Mutating a minibinder against the IS66 accessory protein TnpB

The target was the IS66 family insertion sequence element accessory protein TnpB, from Spirochaetales.

Target sequence: MFFDYDSYSYYVRPGFTDARKSFRTLSCIVDEEMNLDSRAKAMFIFCNKARNTLKILVWDNGYWVLTKRLEKGSFAWPSNDDEAISITKEDIKRIIQGEDIFRRLPQMARKIIY

Starting binder sequence: GAHERSFNAETAKAIFEMIIELLADNEEKVRKLREFLESIREKNEEITFSEAQARLDKILAGSDVEVEPPPDPNQ

Here is the predicted structure of the unmutated complex.
């Protein structure tokens, strides 16, 4: 049996989020809009409209906010409505490296019906 | 409660690993952050969130990463 030392879940909020929001507003978004538990063993990832700022909200004896701000370029970010997207820690590494991981989601989720 | 909250590097390991991922190819900042974590672990040191923020701000200065720990509970 293999134990993953880092057993965190990782969730992306699709669309844009005002990157100037405090942990109070971000935690409310998780609880009220994403319908997830902001105090769970999870990290919640947000991106601003310009796609040059990521914020990560995580609970560990209080709310931590981690921010990455690009000088050049932008993050690829999903525009899907309101539903959290579950990703892996490796997916976050790819996002940070500039990869568009959201184009690789299964095509069945695109609702292409003939 | 009104209990003193203290930062412990072992309990926040996942958070610091994420900070390292955000730093990406900034090898100097990653090295400084790992040294900070090692010094705390070796001394079994407990520091306040305000003290952690001050040290992290120094390490991360000039990088594209910022970290905001929880507020100290004594406010």
């Amino acid at each position: 049996m293999f134990f993953d030392y880092d057993s965190y879940s990782y969730y992306v909020r699709p669309g844009f989020t005002d990157a100037r929001k405090s942990f109070r507003t971000l935690s409310c978004i998780v609880d009220e809009e994403m319908n997830l538990d902001s105090r769970a063993k999870a990290m919640f990832i947000f991106c601003n409209k310009a796609r040059n700022t990521l914020k990560i909200l995580v609970w560990d004896n209080g709310y931590w906010v981690l921010t990455k701000r690009l000088e050049k370029g932008s993050f690829a970010w999903p525009s899907n409505d309101d539903e959290a997207i579950s990703i892996t820690k490796e997916d976050i590494k790819r996002i940070i490296q500039g990869e568009d991981i959201f184009r690789r989601l299964p095509q069945m989720a695109r609702k292409i019906i003939y | 409660g009104a209990h003193e909250r203290s930062f412990n590097a072992e309990t926040a390991k996942a958070i610091f690993e994420m900070i390292i991922e955000l730093l990406a190819d900034n090898e100097e900042k990653v090295r400084k952050l790992r040294e900070f974590l090692e010094s705390i672990r070796e001394k079994n040191e407990e520091i306040t969130f305000s003290e952690a923020q001050a040290r992290l701000d120094k390490i991360l200065a000039g990088s594209d990463v910022e970290v905001e720990p929880p507020p100290d509970p004594n406010q």

Every structure and binding outcome here was predicted by computer, and none was measured.

1. The first mutant combined S6L, K13V and E17Y. In the binder, loop residue S6 grazed target N61, while on the first helix K13 had no lasting contact and E17 brushed target K89. Predicted affinity was essentially unchanged, so the starting design remained the parent sequence. Y17 packed against target Y5, to no evident benefit, and L6 and V13 found no steady partner.

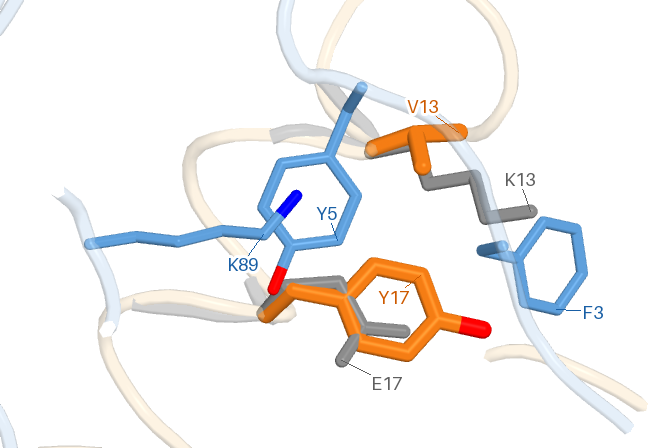
E17Y and K13V with target F3, Y5 and K89, showing old side chains in gray, new ones in orange and target residues in blue. Only one of the repeated predictions is pictured each time, with dashes for its possible hydrogen bonds; the text goes by what most predictions agree on, which may be fewer bonds.

2. E45G removed the side chain of a binder loop residue that had no regular contact with the target. Predicted binding stayed level, and the mutation was dropped. The glycine also made no contact, so the position probably mattered little to the interface.

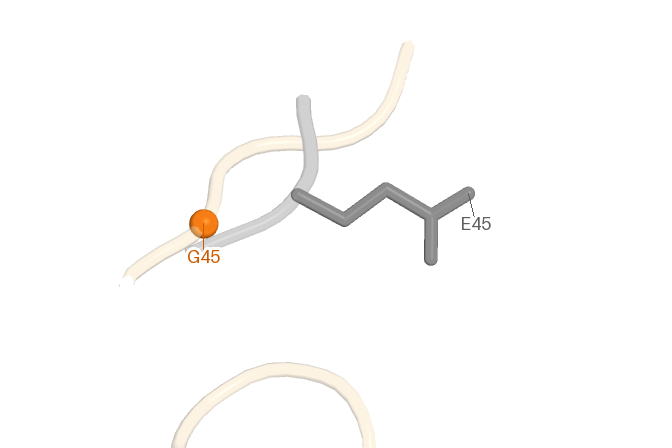
E45G, with no target residue near enough to be drawn.

3. E68Q neutralized a residue on the binder's strand whose backbone hydrogen-bonded to that of target V65. This was expected neither to help nor to hurt, and the parent sequence stayed. Glutamine kept the bond, as suits an interaction that does not use the side chain.

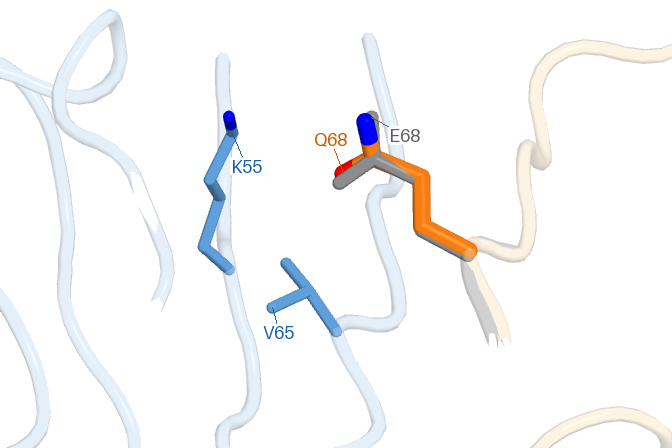
E68Q with target K55 and V65.

4. K13L came with two strand mutations, V65W and E66N. Binder K13 was free of the target, binder V65 skimmed target T67, and E66 made a backbone hydrogen bond with that threonine. Predicted affinity was far lower, and the mutant was rejected. L13 reached target M1, N66 kept the backbone bond, and W65 pressed against target I56, L66, T67, K68 and I96. Meanwhile, binder L22 lost target I56, M18 lost target I92, and R5 lost its hydrogen bond to target N61. The tryptophan may have crowded the surface already occupied by L22, although it was not tested alone.

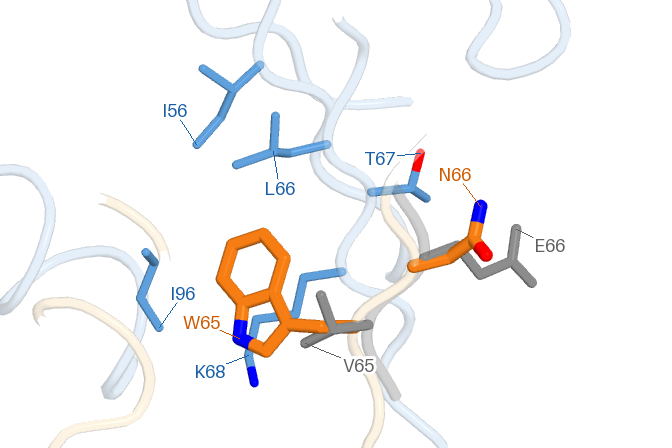
V65W and E66N with target I56, L66, T67, K68 and I96.

5. K58R exchanged positive side chains on the binder's third helix, where the lysine had no stable target contact. The predicted affinity held steady, and the parent sequence was retained. Arginine likewise stayed clear of the target. A salt bridge appeared elsewhere, between binder E66 and target R69, without apparent gain.

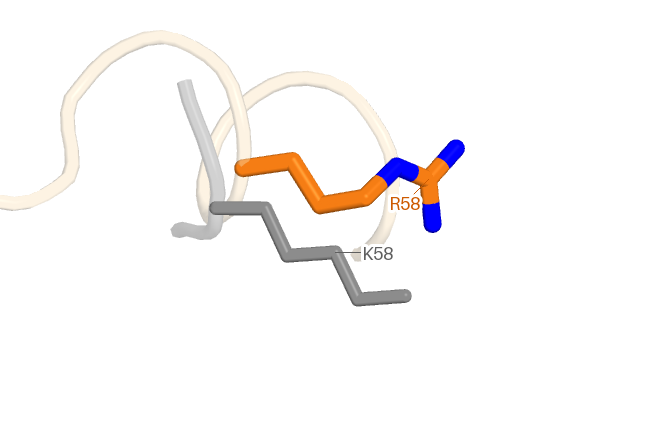
K58R, with no target residue close enough to show.

6. The next mutant carried T11M, E17R and F49V. On the first helix, T11 and E17 lightly touched target D60 and K89, respectively, and on the third, F49 packed against target W64. Predicted binding was much the same, and none was kept. M11 met target N61, R17 lay against target F3 but near the like charge of K89, and V49 lost contact. These changes may have offset one another, or each may have mattered little.

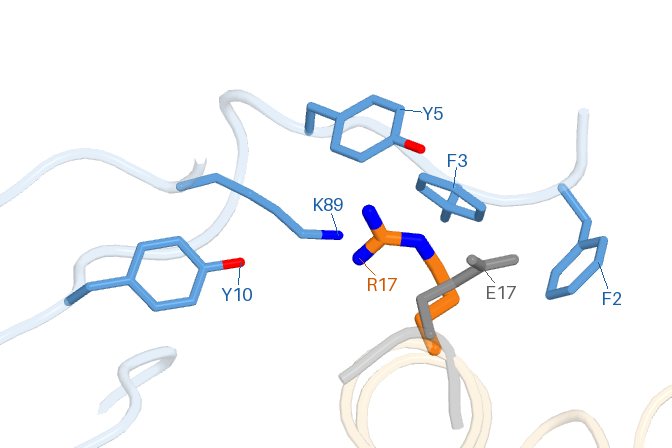
E17R with target F2, F3, Y5, Y10 and K89.

7. I15L altered a first-helix residue nestled against target V58, D60, W64 and L66. It made no appreciable difference to predicted affinity and was not adopted. Leucine retained only target W64 and L66, and binder R5 lost its hydrogen bond to target N61. Keeping a hydrophobic side chain on that tryptophan and leucine was apparently enough.

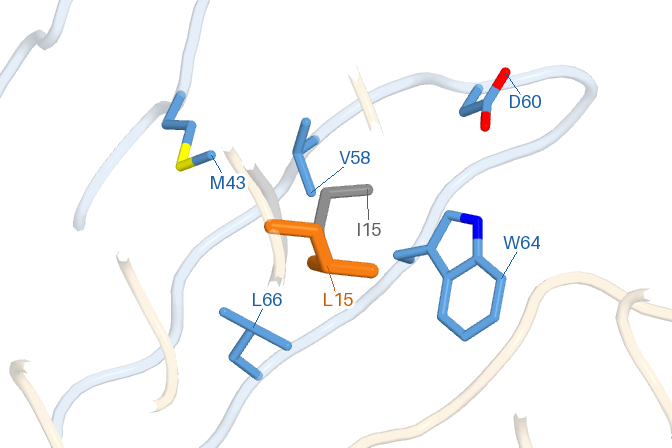
I15L with target M43, V58, D60, W64 and L66.

8. T11V, F49I and E68D were tried together. Binder T11 grazed target D60, F49 rested on target W64, and E68 paired with the backbone of target V65. Predicted binding was neither stronger nor weaker, leaving the parent sequence in place. Each replacement preserved its predecessor's contact, which probably explained the tie. The salt bridge from binder E66 to target R69 appeared again.

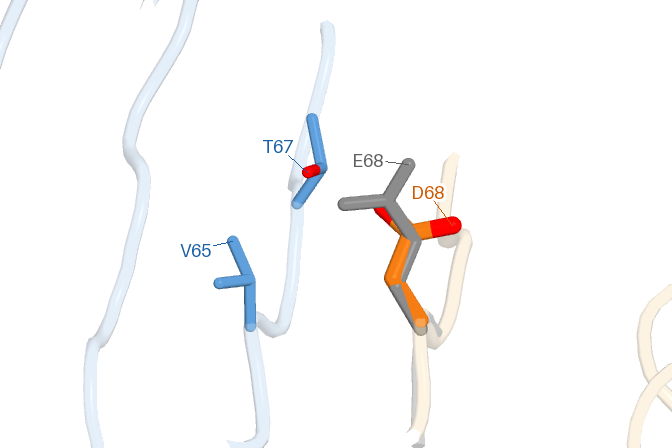
E68D with target V65 and T67.

9. P69V replaced a proline just past the binder's strand that packed against target W64. Predicted affinity was higher, and this mutant became the parent sequence. Valine still touched target W64, binder F16 now joined it there, and binder E66 bridged to target R69. Since that salt bridge had already appeared without benefit, improved packing around the tryptophan was the likelier cause. Removing the proline's constraint may have let the chain settle more snugly.

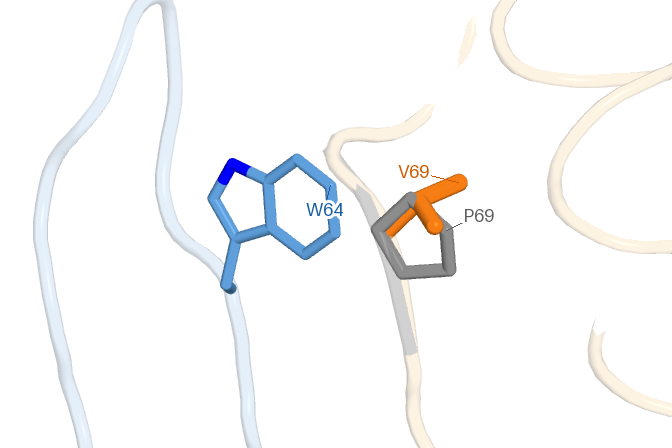
P69V with target W64.

10. Onto this background came A14N, I19V and F49Y. On the first helix, A14 touched target Y8 and I19 touched target L66, while F49 now lay against target N61 and W64. The combination left predicted binding about where it was and was set aside. N14 and V19 kept their partners, Y49 only skimmed target D60, N61 and W64, and binder I15 lost target D60. The preserved hydrophobic contacts of the first helix seemed sufficient.

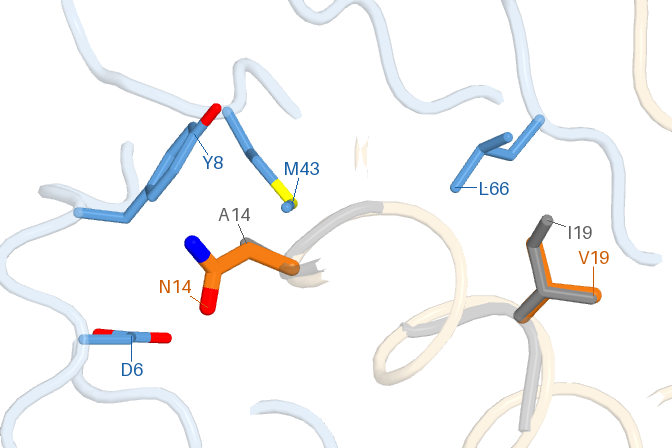
A14N and I19V with target D6, Y8, M43 and L66.

11. E66N, V67L and P70N changed the strand and the loop after it. Binder E66 bonded to the backbone of target T67 and bridged to R69, V67 packed on target W64 and L66, and P70 covered target G62, Y63 and W64. Predicted binding was weaker, so the parent sequence stood. N66 kept only the backbone bond, L67 lost target L66, and N70 shifted to target F23 and a backbone bond with Y63. Binder F16 and P71 lost target W64 and F23, respectively, although binder E21 gained target K93 and D72 gained target W59. Looser packing around the tryptophan was a plausible cause, but no single mutation could be blamed.

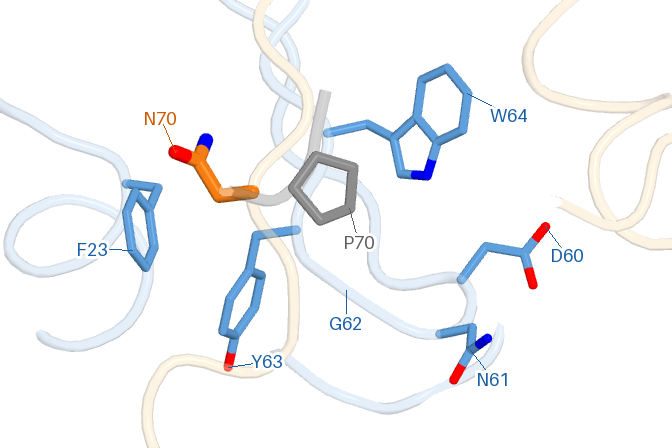
P70N with target F23, D60, N61, G62, Y63 and W64.

12. F49M and L56I, on the third helix, were joined by E66P on the strand. F49 contacted target N61 and W64, L56 brushed that tryptophan, and E66 engaged target T67 through its backbone and R69 through its charge. Predicted affinity was much lower, and the mutant was discarded. It could not be placed reliably on the target, so its contacts were unknown. Proline lacks a backbone amide hydrogen and may have broken the strand pairing, though the other mutations could have contributed.

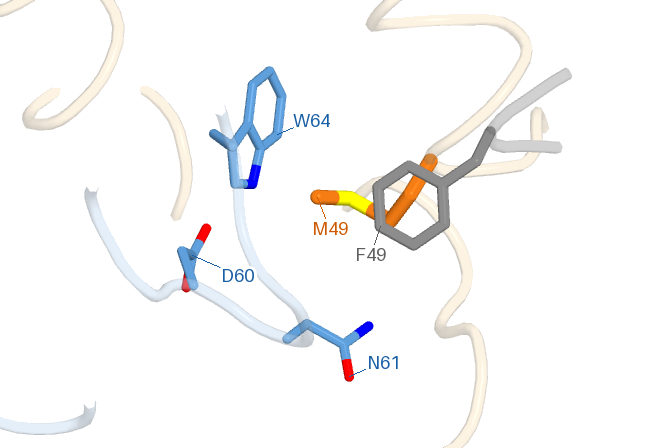
F49M, overlaid on the parent sequence's pose, with target D60, N61 and W64.

13. T11S, A14P and A24E spanned the first helix and the following loop. In the parent sequence, T11 hydrogen-bonded to target D60, A14 touched target Y8, and A24 had no steady partner. Together they were expected to help, and all three were carried forward. S11 and P14 preserved the old contacts, while E24 formed a salt bridge with target K68 and packed against I96. Binder P70 gained target N61, whereas E66 lost its bridge to target R69 and E68 its packing on target V65. An acid beside the target's lysine offered an attractive explanation, but the mutations were never separated.

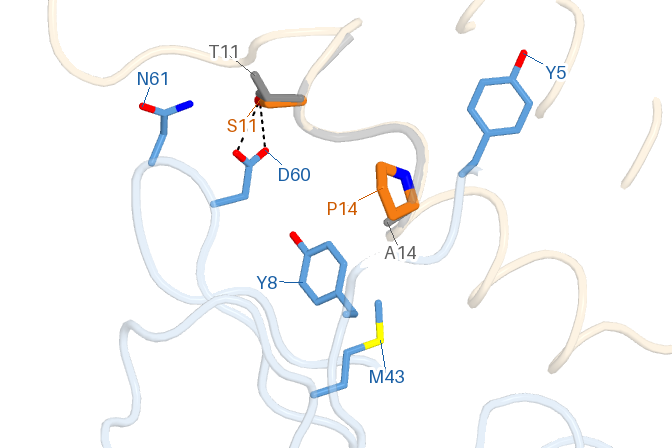
A14P and T11S with target Y5, Y8, M43, D60 and N61.

14. Next came K13L, E21I and F49Y. Binder K13 had no regular partner, E21 packed and formed a salt bridge with target K93, and F49 touched target N61 and W64. There was no real change in predicted affinity, and the parent sequence was kept. L13 found target Y5, I21 lay along target K89 and K93, and Y49 merely grazed target N61. Nearby, binder R5 and S11 gained hydrogen bonds to target N61, while A12 lost one to target D60. Packing against the lysines' carbon chains may have compensated for the missing salt bridge.

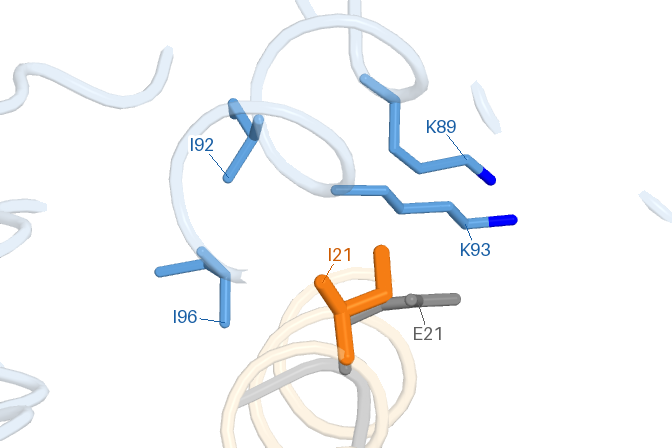
E21I with target K89, I92, K93 and I96.

15. P14Q and F16A were combined with F49Y. Binder P14 sat against target Y8, F16 against target W64, and F49 against target N61 and W64. This set was expected to hurt and went no further. Q14 kept its contact and Y49 still reached target W64, but A16 touched nothing consistently, and binder P70 lost target N61. Because F49Y had appeared in two neutral mutants, suspicion fell on removing the F16 ring, with P14Q also a possible contributor.

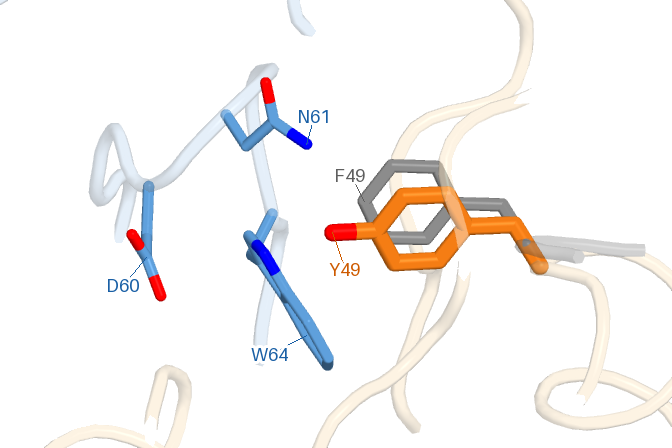
F49Y with target D60, N61 and W64.

16. I19L, E24L and P70I altered three separate contacts. Binder I19 packed on target L66, E24 engaged target K68 and I96, and P70 lay across target N61 through W64. The predicted affinity was lower, and the parent sequence remained. L19 kept its partner, L24 lost both of its own, and I70 moved to target F23 and Y63, bonding to the latter's backbone. Binder L22 lost target I56 and L66 and its hydrogen bond to K68. New salt bridges to target K89 and R69 and a contact with W59 apparently could not offset these losses, which could not be traced to one mutation.

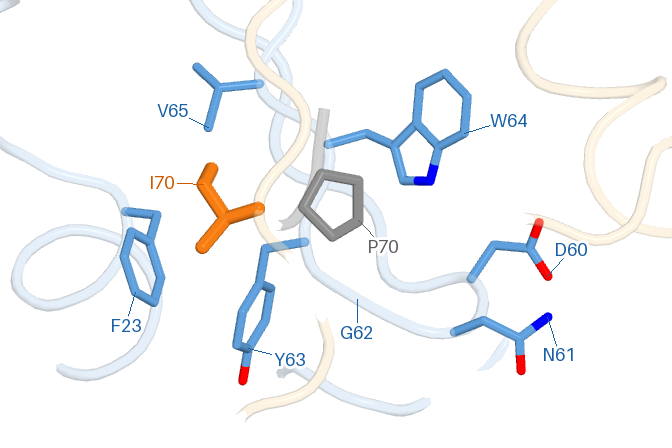
P70I with target F23, D60, N61, G62, Y63, W64 and V65.

17. M18L changed a first-helix residue that reached among target Y10, M43, I56, L66 and I92. Predicted binding was comparable, and methionine was retained. The shorter leucine missed target Y10 and I92 but held the other three, suggesting that it covered enough of this hydrophobic patch.

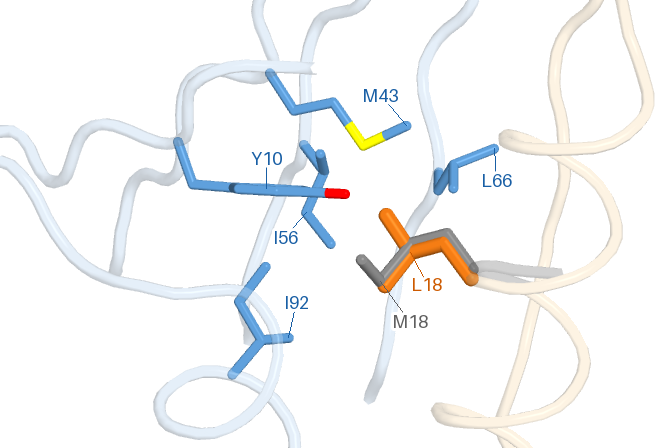
M18L with target Y10, M43, I56, L66 and I92.

18. V67Y put an aromatic ring on the strand, where valine packed against target W64 and L66. This mutation was expected to hurt and was not kept. Tyrosine touched only target W64, binder A12 and F16 both lost that residue, and F49 lost target N61. Binder L56, E66 and P70 gained contacts with target W64, R69 and F23, respectively. The ring was probably too bulky, displacing the first helix from the tryptophan.

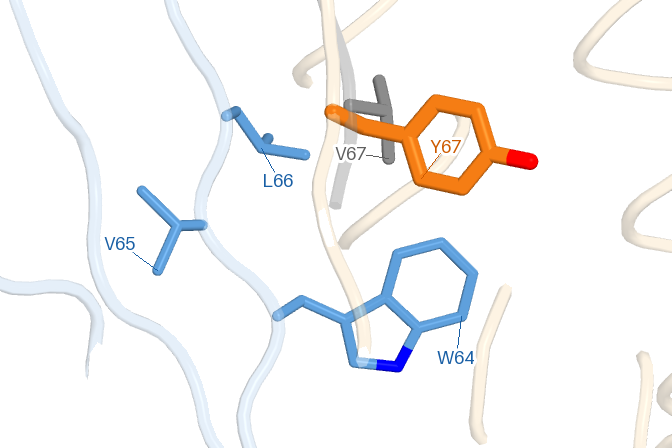
V67Y with target W64, V65 and L66.

The best design was mutant 13, carrying T11S, A14P, A24E and P69V. Its interface was modelled with confidence, and its predicted binding was far stronger than that of the starting design.

Final binder sequence: GAHERSFNAESAKPIFEMIIELLEDNEEKVRKLREFLESIREKNEEITFSEAQARLDKILAGSDVEVEVPPDPNQ

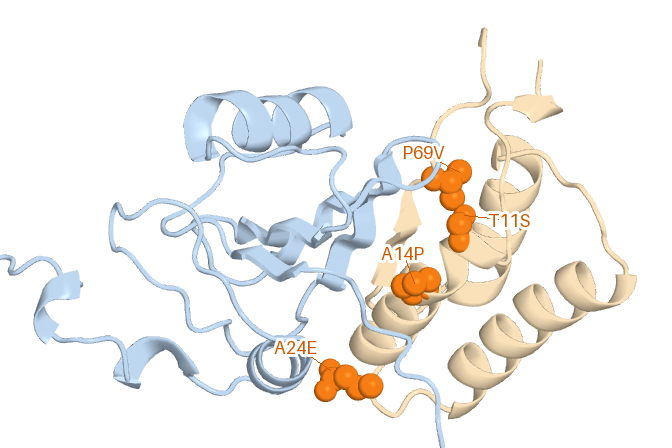
The whole final complex, with the target in pale blue, the binder in pale orange and side chains that differ from the start as orange spheres.

The predictions favored a binder that laid a helix on the target's hydrophobic surface and a strand along target V65 to R69. Binder I15, M18, I19 and L22 supplied aliphatic side chains around target I56, V58 and L66, with leucine tolerated at 15 and 18. Target W64 was surrounded by binder residues including F7, F16, V67, V69 and P70. The favored pattern there was an aromatic ring at 16, compact valines at 67 and 69, and proline at 70, with the valine evidence resting on single mutations. At the edges, the best design placed a hydroxyl at 11 beside target D60, and acids at 24 and 64 beside target K68, though their individual contributions were not established. Binder positions 13, 17, 45, 49, 58 and 68 accepted substitutions without gain.

The predictions argued against bulk at binder 67 and, less certainly because other mutations came along, against tryptophan at 65, proline at 66, and giving up F16, E24 or P70. Extra peripheral contacts generally brought little. What the predictions favored was intact strand pairing and close, uncrowded packing around target W64 and L66.